Researcher: Which surface of the target does the binder cover? The target is a DUF1488 domain-containing protein from the bacterium Bosea vaviloviae, and the binder is a nanobody.
Target sequence: MALNFPNPVRSFDAGRSCVSFWGSDASLEITFQIEMDALRKLGSGINDSQAQVLDVFDRNRDTILKAAANAYARHRASYHRLTPADF
Starting nanobody: QVQLVETGGGLVQAGGSLRLSCAASGNGFSILMMGWFRQAPGKQRELVAAIVHDGETHYADSVKGRFTISRDNTKGSVYLQMNSLKPEDTAVYYCAAFVTQPGRPPAFYWGRGTQVTVSS

Predicted structure:
């Protein structure tokens, strides 16, 4: 079984204060949301601007994807929310 | 609640062009991304092109320079212009929307798919 992330697509959801993305496990799409508080832990100085939020996401993508994979390994659900505790 | 309807598939000669259209309908959702995936026989479904709600676009390496995704913001429609088609582009093409709804996690919604066949 292998969760992979074959594309860099991510979307800032201002209304929910998170960045949404997905990975693939075979034919299944596994969705993730990383909370703003987790992003602030990864990169200091973020305000709520989309550009700064996505810049922190992109600069920390490898770390975020590892946390997502760990969350999926612990619990094989179709959706995971990543919090500061996951980092 | 989200319905996606694709049109524009068909049979075309190598080197030809096709334009796929997808209309999203329904209410109570916010679209984070729309795009096109394809699945050839015996292969896994793969992202072809996506357009994020902020207008950012993404393409699979195999289609860069040949395919263009665009969006009509007022209609909730997405289009895929496919130029310089090759036999290896033969697949069922699926419109997809990555959406969020109140009280629910984000999820993908899929169209029925439209067949694209490129003959040599």
């Amino acid at each position: 079984m292998a969760l992979n992330f074959p594309n860099p697509v991510r979307s800032f959801d201002a209304g929910r204060s998170c960045v949404s993305f997905w990975g693939s496990d075979a034919s299944l799409e596994i969705t993730f949301q990383i909370e703003m508080d987790a992003l602030r832990k990864l990169g200091s100085g973020i305000n709520d601007s989309q550009a700064q939020v996505l810049d922190v996401f992109d600069r920390n993508r490898d770390t975020i994807l590892k946390a997502a994979a760990n969350a999926y390994a612990r619990h094989r659900a179709s959706y995971h929310r990543l919090t500061p505790a996951d980092f | 609640q989200v319905q996606l309807v694709e049109t524009g598939g068909g049979l075309v000669q190598a080197g030809g062009s096709l334009r796929l259209s997808c209309a999203a309908s329904g209410n109570g959702f916010s679209i984070l991304m729309m795009g096109w995936f394809r699945q050839a026989p015996g292969k896994q479904r793969e992202l072809v092109a996506a357009i994020v709600h902020d207008g950012e676009t993404h393409y699979a390496d195999s289609v860069k320079g040949r395919f263009t995704i665009s969006r009509d913001n007022t209609k909730g429609s997405v289009y895929l212009q496919m130029n310089s088609l090759k036999p290896e582009d033969t697949a069922v093409y699926y419109c997809a929307a990555f959406v969020t709804q109140p009280g629910r996690p984000p999820a993908f919604y899929w169209g029925r798919g439209t067949q694209v066949t490129v003959s040599s």

Modeller: It covers a face of the target's β-strands, along with loops near the start of the chain and part of a helix. Residues are numbered straight along each chain. At the centre, the binder's Phe98, in CDR3, covers target Ser20, Phe21, Trp22 and Thr31, a largely greasy patch. Charges sit around it: binder Glu56 (CDR2) pairs with target Arg10, and binder Arg45 (framework) with target Glu29. Target Ser11, Phe12 and Arg16 take part in hydrogen bonds. Both the structures and the binding effects discussed here are computed, the effects being judged from the modelled interfaces; nothing is measured.

Researcher: With that nanobody as the parent, what does p.Asp54Gln+p.Phe108Trp do, one mutation in CDR2 and one in CDR3?

Modeller: The variant is predicted to impair binding severely, so the parent stays. There, Asp54 hydrogen-bonds to target Gln50 and rests against it, while Phe108 lies against target Trp22 and Glu29. The variant has no reliable modelled pose, so its new contacts can't be read. Both new side chains are larger and may fit poorly, but the pair can't be separated.

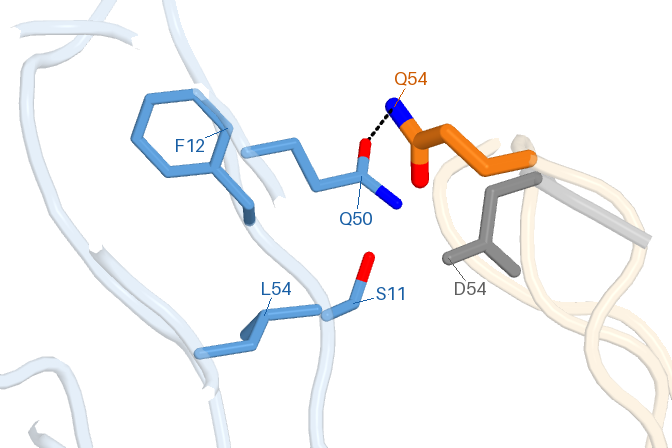
p.Asp54Gln near target Ser11, Phe12, Gln50 and Leu54, with the old side chain in gray, the new one in orange and the target's residues in blue. Dashes in these pictures mark polar contacts in a single prediction; the text counts only contacts that most of the models share.

Researcher: What about p.His53Val+p.Asp54Ser in CDR2, together with p.Phe98Lys+p.Pro106His in CDR3?

Modeller: This variant is predicted to destabilize the complex strongly, and the parent is kept. His53 hydrogen-bonds to target Ser11 and to the backbone of target Phe12, and Asp54 bonds to Gln50. Phe98 covers the greasy patch, while Pro106 touches target Gln33 and Tyr79 and hydrogen-bonds to Thr31 through its own backbone. No dependable pose replaces these contacts. Lysine's charge probably suits the greasy patch badly, though any of the four mutations could contribute.

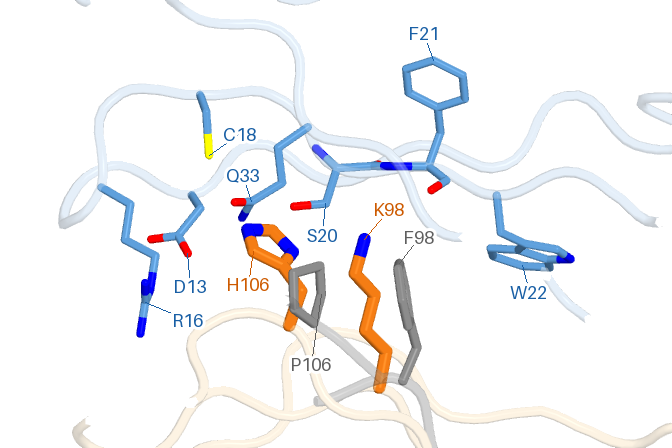
p.Pro106His and p.Phe98Lys, laid onto the parent's pose, near target Asp13, Arg16, Cys18, Ser20, Phe21, Trp22 and Gln33.

Researcher: How does p.Met33Leu+p.Phe98Leu fare, in CDR1 and CDR3?

Modeller: It is predicted to be neutral, so the parent is not replaced. Leu33 stays against target Trp22, as Met33 does. Leu98 keeps only a light touch on target Ser20 and Thr31, giving up Phe21 and Trp22. Leucine is still greasy, which may soften the loss, but the contacts don't fully explain why so much can go at no predicted cost.

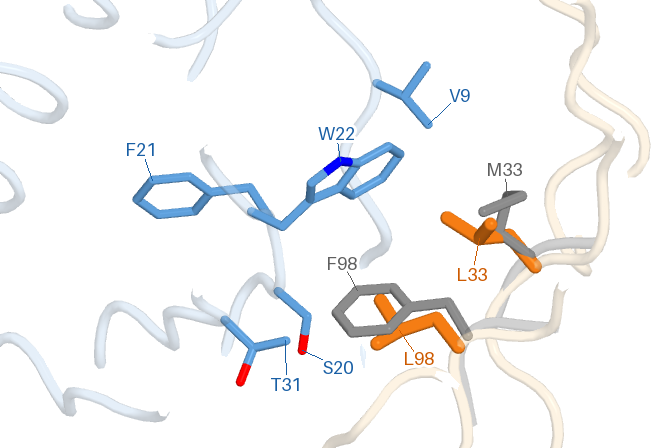
p.Phe98Leu and p.Met33Leu near target Val9, Ser20, Phe21, Trp22 and Thr31.

Researcher: And p.Leu32Lys in CDR1, p.Val52Ile in CDR2 and p.Gly103Ser+p.Phe108Trp in CDR3, all together?

Modeller: The combined variant underperforms badly in silico; the parent stands. Leu32 hydrogen-bonds to target Ser11 through its backbone, Val52 sits against the same serine, Gly103 only grazes target Arg16, and Phe108 meets Trp22 and Glu29. None of this can be traced in the variant, whose placement is uncertain. p.Phe108Trp is again present, so its extra bulk is a suspect, but not an isolated one.

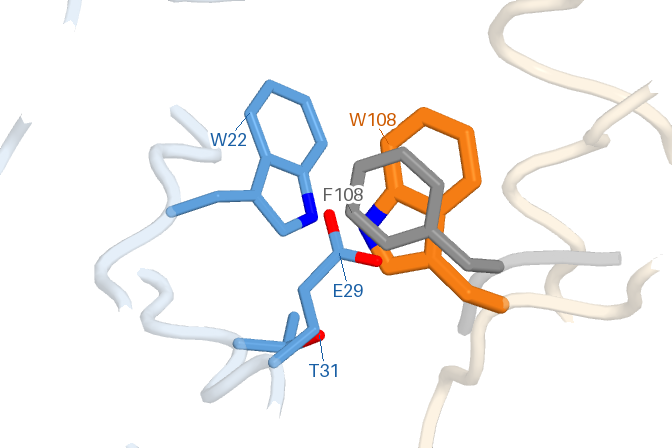
p.Phe108Trp near target Trp22, Glu29 and Thr31.

Researcher: What if p.Phe108Trp is paired only with p.Leu32Pro in CDR1?

Modeller: That variant is expected to hurt binding severely, and the parent carries on. Leu32's backbone bond to target Ser11 and Phe108's contacts with Trp22 and Glu29 are what is at stake, and the model finds no trustworthy arrangement to replace them. Proline stiffens the backbone, which may disturb the loop at position 32. Tryptophan at 108 remains equally open to blame.

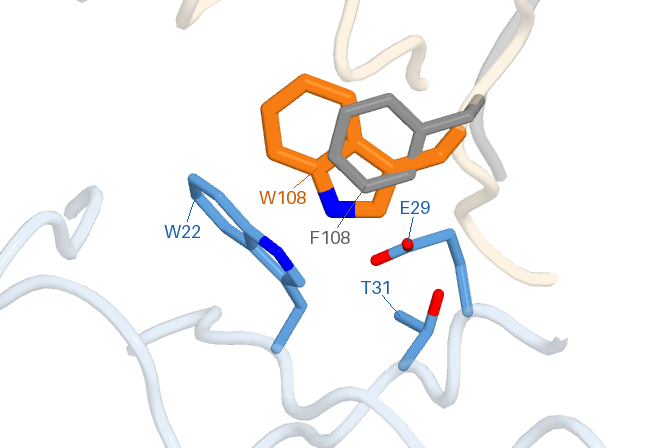
p.Phe108Trp, from the variant with p.Leu32Pro, near target Trp22, Glu29 and Thr31.

Researcher: Next, p.Leu32Tyr+p.Glu56Arg+p.Phe98Gly, with one mutation in each CDR?

Modeller: It is predicted to weaken binding greatly, leaving the parent in place. Glu56 forms a salt bridge with target Arg10, Leu32 holds Ser11 through its backbone, and Phe98 covers the central patch. The variant's pose is too uncertain to show what follows. Arginine at 56 would set positive against positive, a likely problem, but glycine at 98 also removes the whole aromatic side chain.

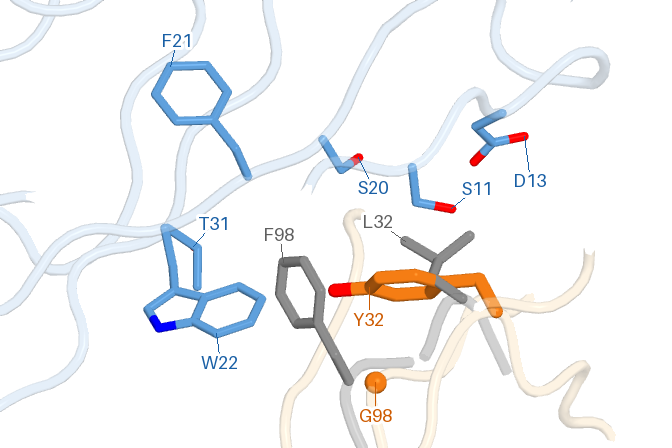
p.Leu32Tyr and p.Phe98Gly, laid onto the parent's pose, near target Ser11, Asp13, Ser20, Phe21, Trp22 and Thr31.

Researcher: And p.Val52Ser in CDR2 with p.Phe98Tyr+p.Pro102Leu+p.Gly103Tyr in CDR3?

Modeller: The complex is predicted to be strongly destabilized, so the parent remains. Val52 rests on target Ser11 and Phe98 on Ser20, Phe21, Trp22 and Thr31; Pro102 and Gly103 make only slight contact with Arg16. The modelling offers no firm view of the replacements. Serine and tyrosine add polar groups where the parent is greasy, which may count against them, but four mutations are mixed here.

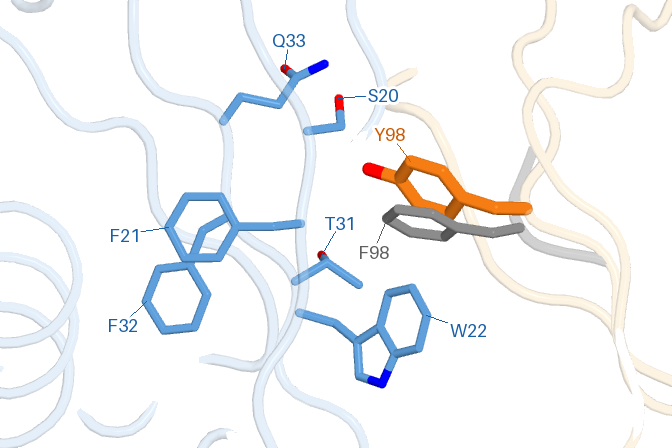
p.Phe98Tyr, laid onto the parent's pose, near target Ser20, Phe21, Trp22, Thr31, Phe32 and Gln33.

Researcher: How about p.Leu32Gly+p.Val52Ser+p.Gly103Asp+p.Pro105Leu, spread over the three CDRs?

Modeller: It falls far below the parent in silico, and the parent is retained. Besides Leu32 and Val52 at target Ser11, and Gly103 brushing Arg16, this variant alters Pro105, which lies against target Tyr79. Where the new side chains go is unclear. Glycine may loosen the CDR1 loop, but the contacts cannot say which mutation does the harm.

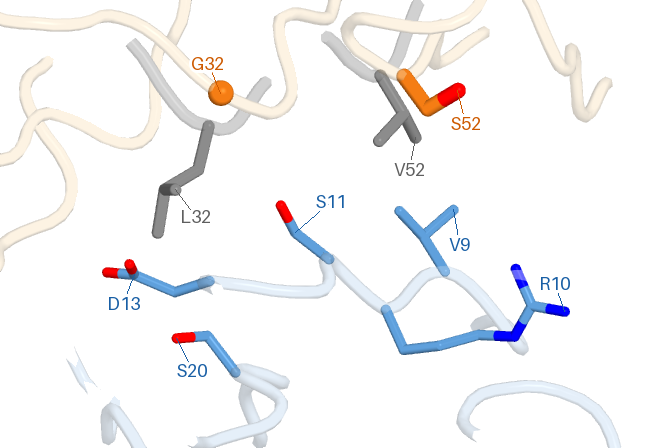
p.Leu32Gly and p.Val52Ser near target Val9, Arg10, Ser11, Asp13 and Ser20.

Researcher: Does p.Val52Ser+p.Phe98Tyr behave differently when p.Arg104Asp, in CDR3, joins it?

Modeller: No, this variant too is predicted to impair binding severely, and the parent holds. Val52 loses its known place on target Ser11 and Phe98 its place on the central patch, with no credible new pose. Arg104 has no steady contact to lose. The shared pair is therefore under suspicion, plausibly for its added polarity, although neither half is tested alone.

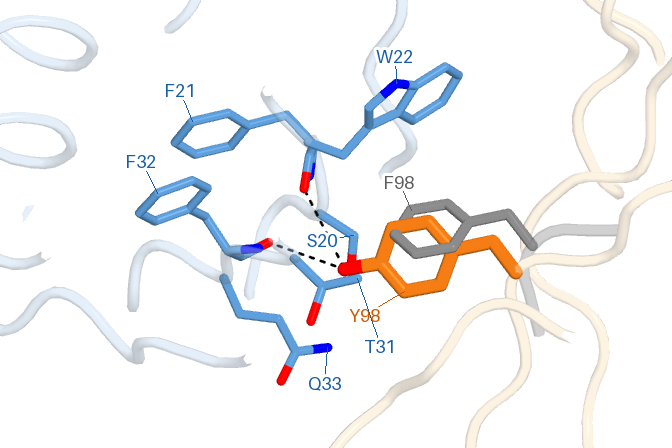
p.Phe98Tyr, from the variant with p.Arg104Asp, near target Ser20, Phe21, Trp22, Thr31, Phe32 and Gln33.

Researcher: What does p.Met33Trp+p.Glu56Tyr+p.Phe98Val do, again with one mutation per CDR?

Modeller: It is expected to hurt binding greatly; the parent does not change. Met33 touches target Trp22, Glu56 pairs with Arg10, and Phe98 covers the patch around Phe21 and Trp22. The variant yields no pose worth interpreting. Tyrosine lacks the negative charge that answers Arg10, a probable loss, but the larger residue at 33 and the smaller one at 98 may matter as well.

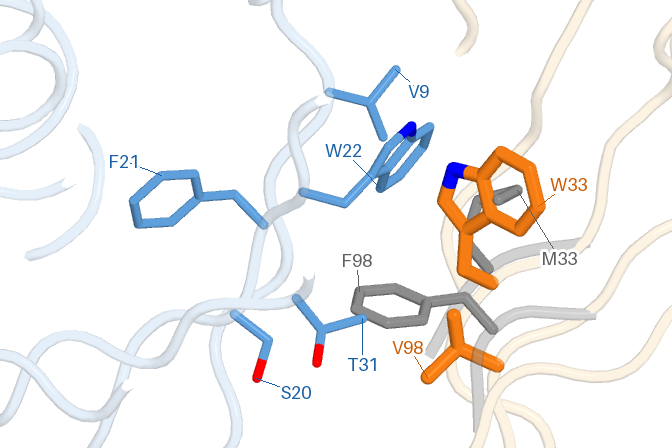
p.Phe98Val and p.Met33Trp, laid onto the parent's pose, near target Val9, Ser20, Phe21, Trp22 and Thr31.

Researcher: And p.His53Arg in CDR2 with p.Pro106Ser+p.Phe108Leu in CDR3?

Modeller: Binding is predicted to weaken severely, so the parent stays. At risk are His53's hydrogen bonds to target Ser11 and the Phe12 backbone, Pro106's contacts with Gln33, Tyr79 and Thr31, and Phe108's with Trp22 and Glu29. The model can't place the variant securely. Leucine is smaller than phenylalanine and not aromatic, so it may fill the space at Trp22 less well, but the blame is shared.

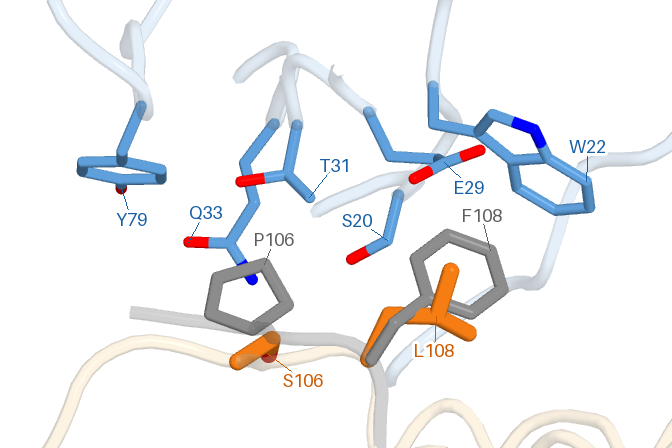
p.Pro106Ser and p.Phe108Leu, laid onto the parent's pose, near target Ser20, Trp22, Glu29, Thr31, Gln33 and Tyr79.

Researcher: What about p.Met34Arg in CDR1 with p.His53Asn+p.Asp54Asn in CDR2?

Modeller: This variant is predicted to improve binding and becomes the new parent. Asn53 keeps both of His53's hydrogen bonds, to target Ser11 and to the backbone of Phe12, as a polar side chain plausibly can. Asn54 gives up Asp54's bond to Gln50 and just grazes Gln50 and Leu54. Position 34 has no steady target contact before or after. The contacts show what is preserved, not where the gain comes from.

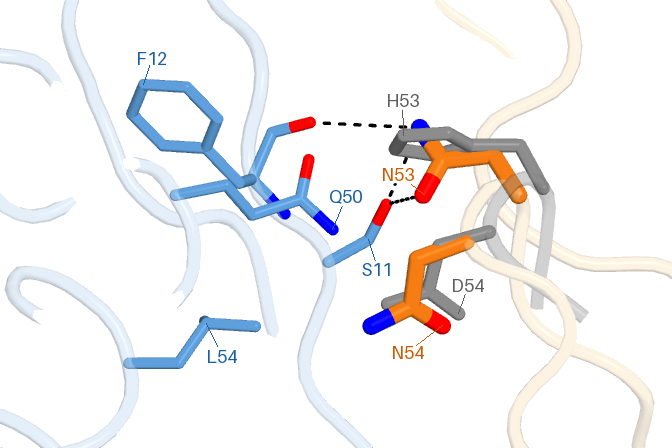
p.His53Asn and p.Asp54Asn near target Ser11, Phe12, Gln50 and Leu54.

Researcher: On that parent, what does p.Thr100Ser+p.Gln101Pro do in CDR3?

Modeller: It outperforms the parent in silico and takes its place. Thr100 hydrogen-bonds to target Arg16; Ser100 keeps that bond and adds one to Asp13. Pro101 retains the backbone bond to Arg16 that Gln101 makes. Serine keeps threonine's hydroxyl in a smaller side chain, which may help it reach both residues, but the gain belongs to the pair.

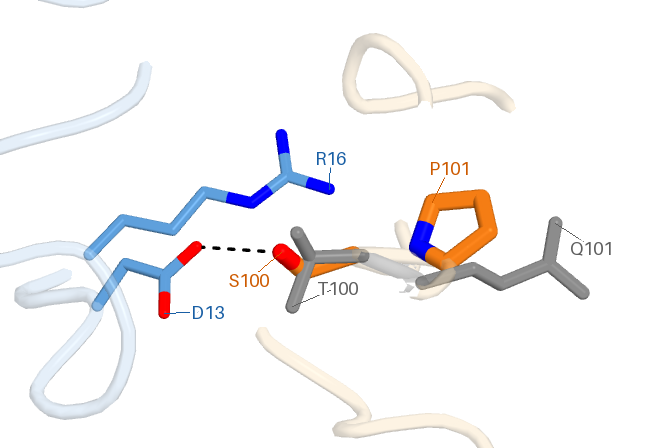
p.Thr100Ser and p.Gln101Pro near target Asp13 and Arg16.

Researcher: And p.Val52Ile in CDR2 with p.Ser100Arg+p.Pro105Ser+p.Phe108Leu in CDR3?

Modeller: The variant is predicted to destabilize the complex severely, and the parent is unchanged. It disturbs Val52 at target Ser11, Ser100's bonds to Asp13 and Arg16, Pro105 at Tyr79, and Phe108 at Trp22 and Glu29. What replaces them can't be judged from so doubtful a pose. Arginine at 100 might repel Arg16, though nearby Asp13 would attract it, so no single culprit emerges.

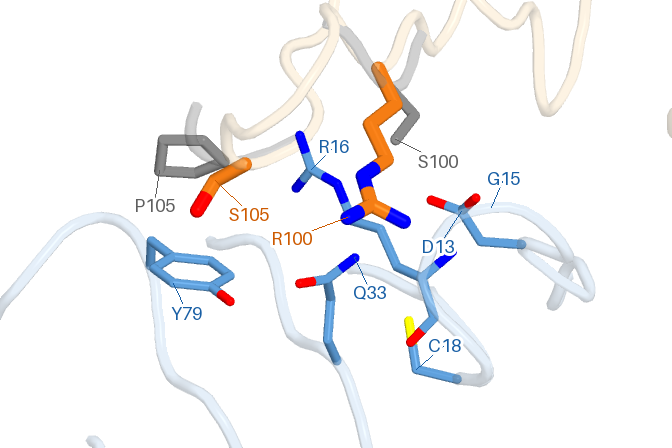
p.Ser100Arg and p.Pro105Ser, laid onto the parent's pose, near target Asp13, Gly15, Arg16, Cys18, Gln33 and Tyr79.

Researcher: How does p.Gly28Asn+p.Ser30Arg in CDR1 do, with p.Thr57Leu in CDR2 and p.Arg104Gly in CDR3?

Modeller: It is predicted to strengthen binding and becomes the parent. Ser30 has no steady target contact, whereas Arg30 forms a salt bridge with target Asp13, a natural match of opposite charges. Gly104 keeps Arg104's backbone bond to Arg16. Elsewhere, Pro106 now also touches Ser20, while Ser100 loses Arg16 but keeps Asp13. Positions 28 and 57 stay without steady contact. The salt bridge is a plausible source of the gain, not a proven one.

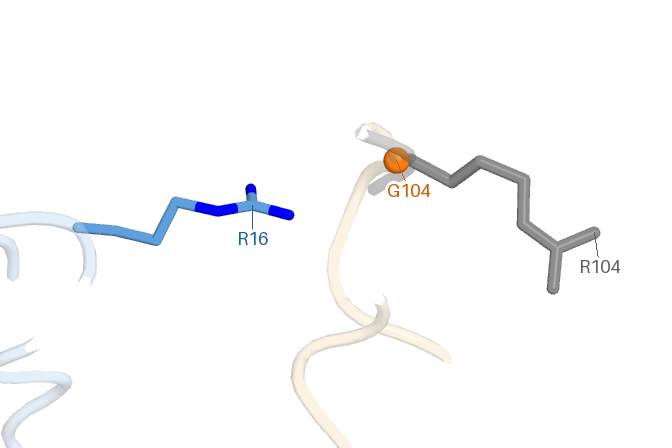
p.Arg104Gly near target Arg16.

Researcher: Now p.Phe98Leu+p.Gly104Asn+p.Pro106Asp, all in CDR3?

Modeller: This one is expected to hurt binding severely, so the parent stays. Phe98 covers the central patch, Gly104 bonds to target Arg16 through its backbone, and Pro106 touches Ser20, Gln33 and Tyr79 while its backbone holds Thr31. The variant's own contacts remain unresolved. Because p.Phe98Leu is neutral alongside p.Met33Leu in the starting design, the other two mutations draw more suspicion, perhaps through aspartate's charge replacing a greasy proline.

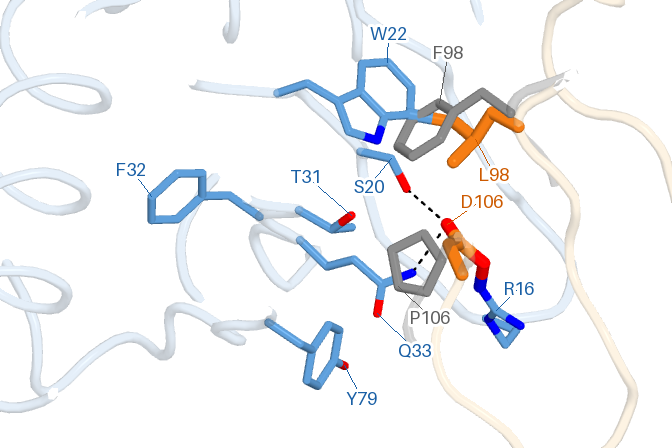
p.Pro106Asp and p.Phe98Leu near target Arg16, Ser20, Trp22, Thr31, Phe32, Gln33 and Tyr79.

Researcher: What happens with p.Arg30Ser in CDR1 and p.Pro101Arg in CDR3?

Modeller: Predicted binding is essentially unchanged, and the parent is kept. Ser30 loses the salt bridge to target Asp13, and Pro106 loses its touch on Ser20. Arg101 still makes the backbone bond to Arg16, which need not depend on the side chain. The contacts don't explain why losing the salt bridge costs nothing here; Arg101 might compensate, but that is unresolved.

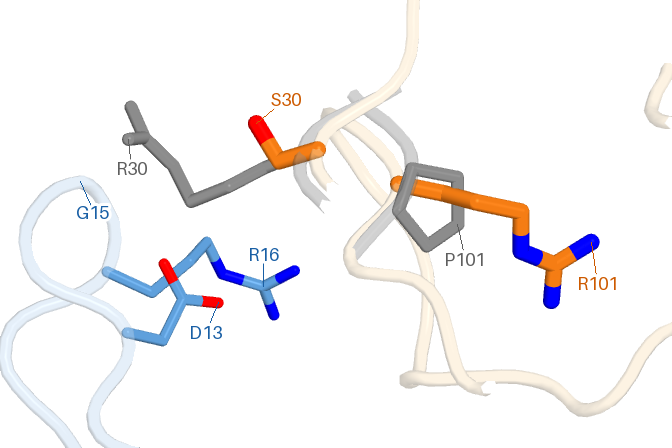
p.Pro101Arg and p.Arg30Ser near target Asp13, Gly15 and Arg16.

Researcher: Which design leads, then?

Modeller: The current parent, which joins p.Met34Arg+p.His53Asn+p.Asp54Asn, p.Thr100Ser+p.Gln101Pro and p.Gly28Asn+p.Ser30Arg+p.Thr57Leu+p.Arg104Gly. It is predicted to bind far better than the starting nanobody, with a confidently modelled interface.
Leading design: QVQLVETGGGLVQAGGSLRLSCAASGNNFRILMRGWFRQAPGKQRELVAAIVNNGELHYADSVKGRFTISRDNTKGSVYLQMNSLKPEDTAVYYCAAFVSPPGGPPAFYWGRGTQVTVSS

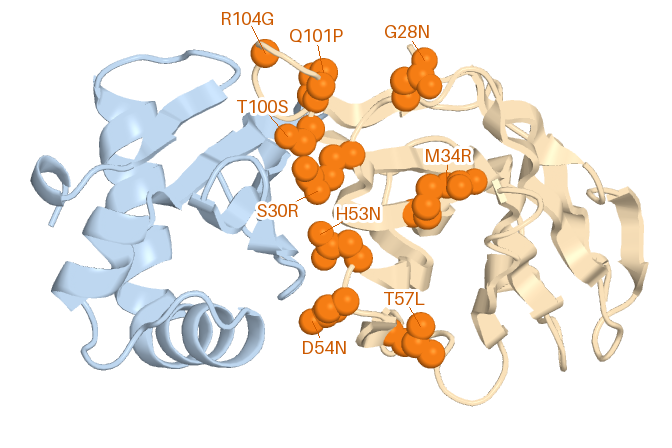
The whole complex, with the target in pale blue, the binder in pale orange and the side chains that differ from the start as orange spheres.

Researcher: What does this target want from a binder?

Modeller: The predictions favor a greasy CDR3 core over target Phe21 and Trp22. Phe108 is best left as it is: every variant with tryptophan or leucine there does far worse, always in company. Phe98 is the safe choice at its position; leucine is tolerated once, while lysine, glycine, valine and tyrosine appear only in failing combinations. Pro105 and Pro106, near Tyr79, are also best kept, since no variant that changes either one holds up.

Around that core, position 56 favors a negative charge facing Arg10, and position 53 a polar side chain that can hydrogen-bond to Phe12's backbone: histidine and asparagine serve, while valine and arginine occur only in poor variants. Keeping Leu32 and Val52 beside Ser11 is prudent. A small hydroxyl side chain suits position 100, near Asp13. Position 101 is more forgiving, because its bond to Arg16 comes from the backbone. Arg30 can pair with Asp13, but its value is unsettled.

What to avoid is charge or added polarity in the greasy centre, positive charge opposite Arg10, and many simultaneous changes to core contacts. Most of these mutations are judged in groups, so testing them singly is the way to firm up the lessons.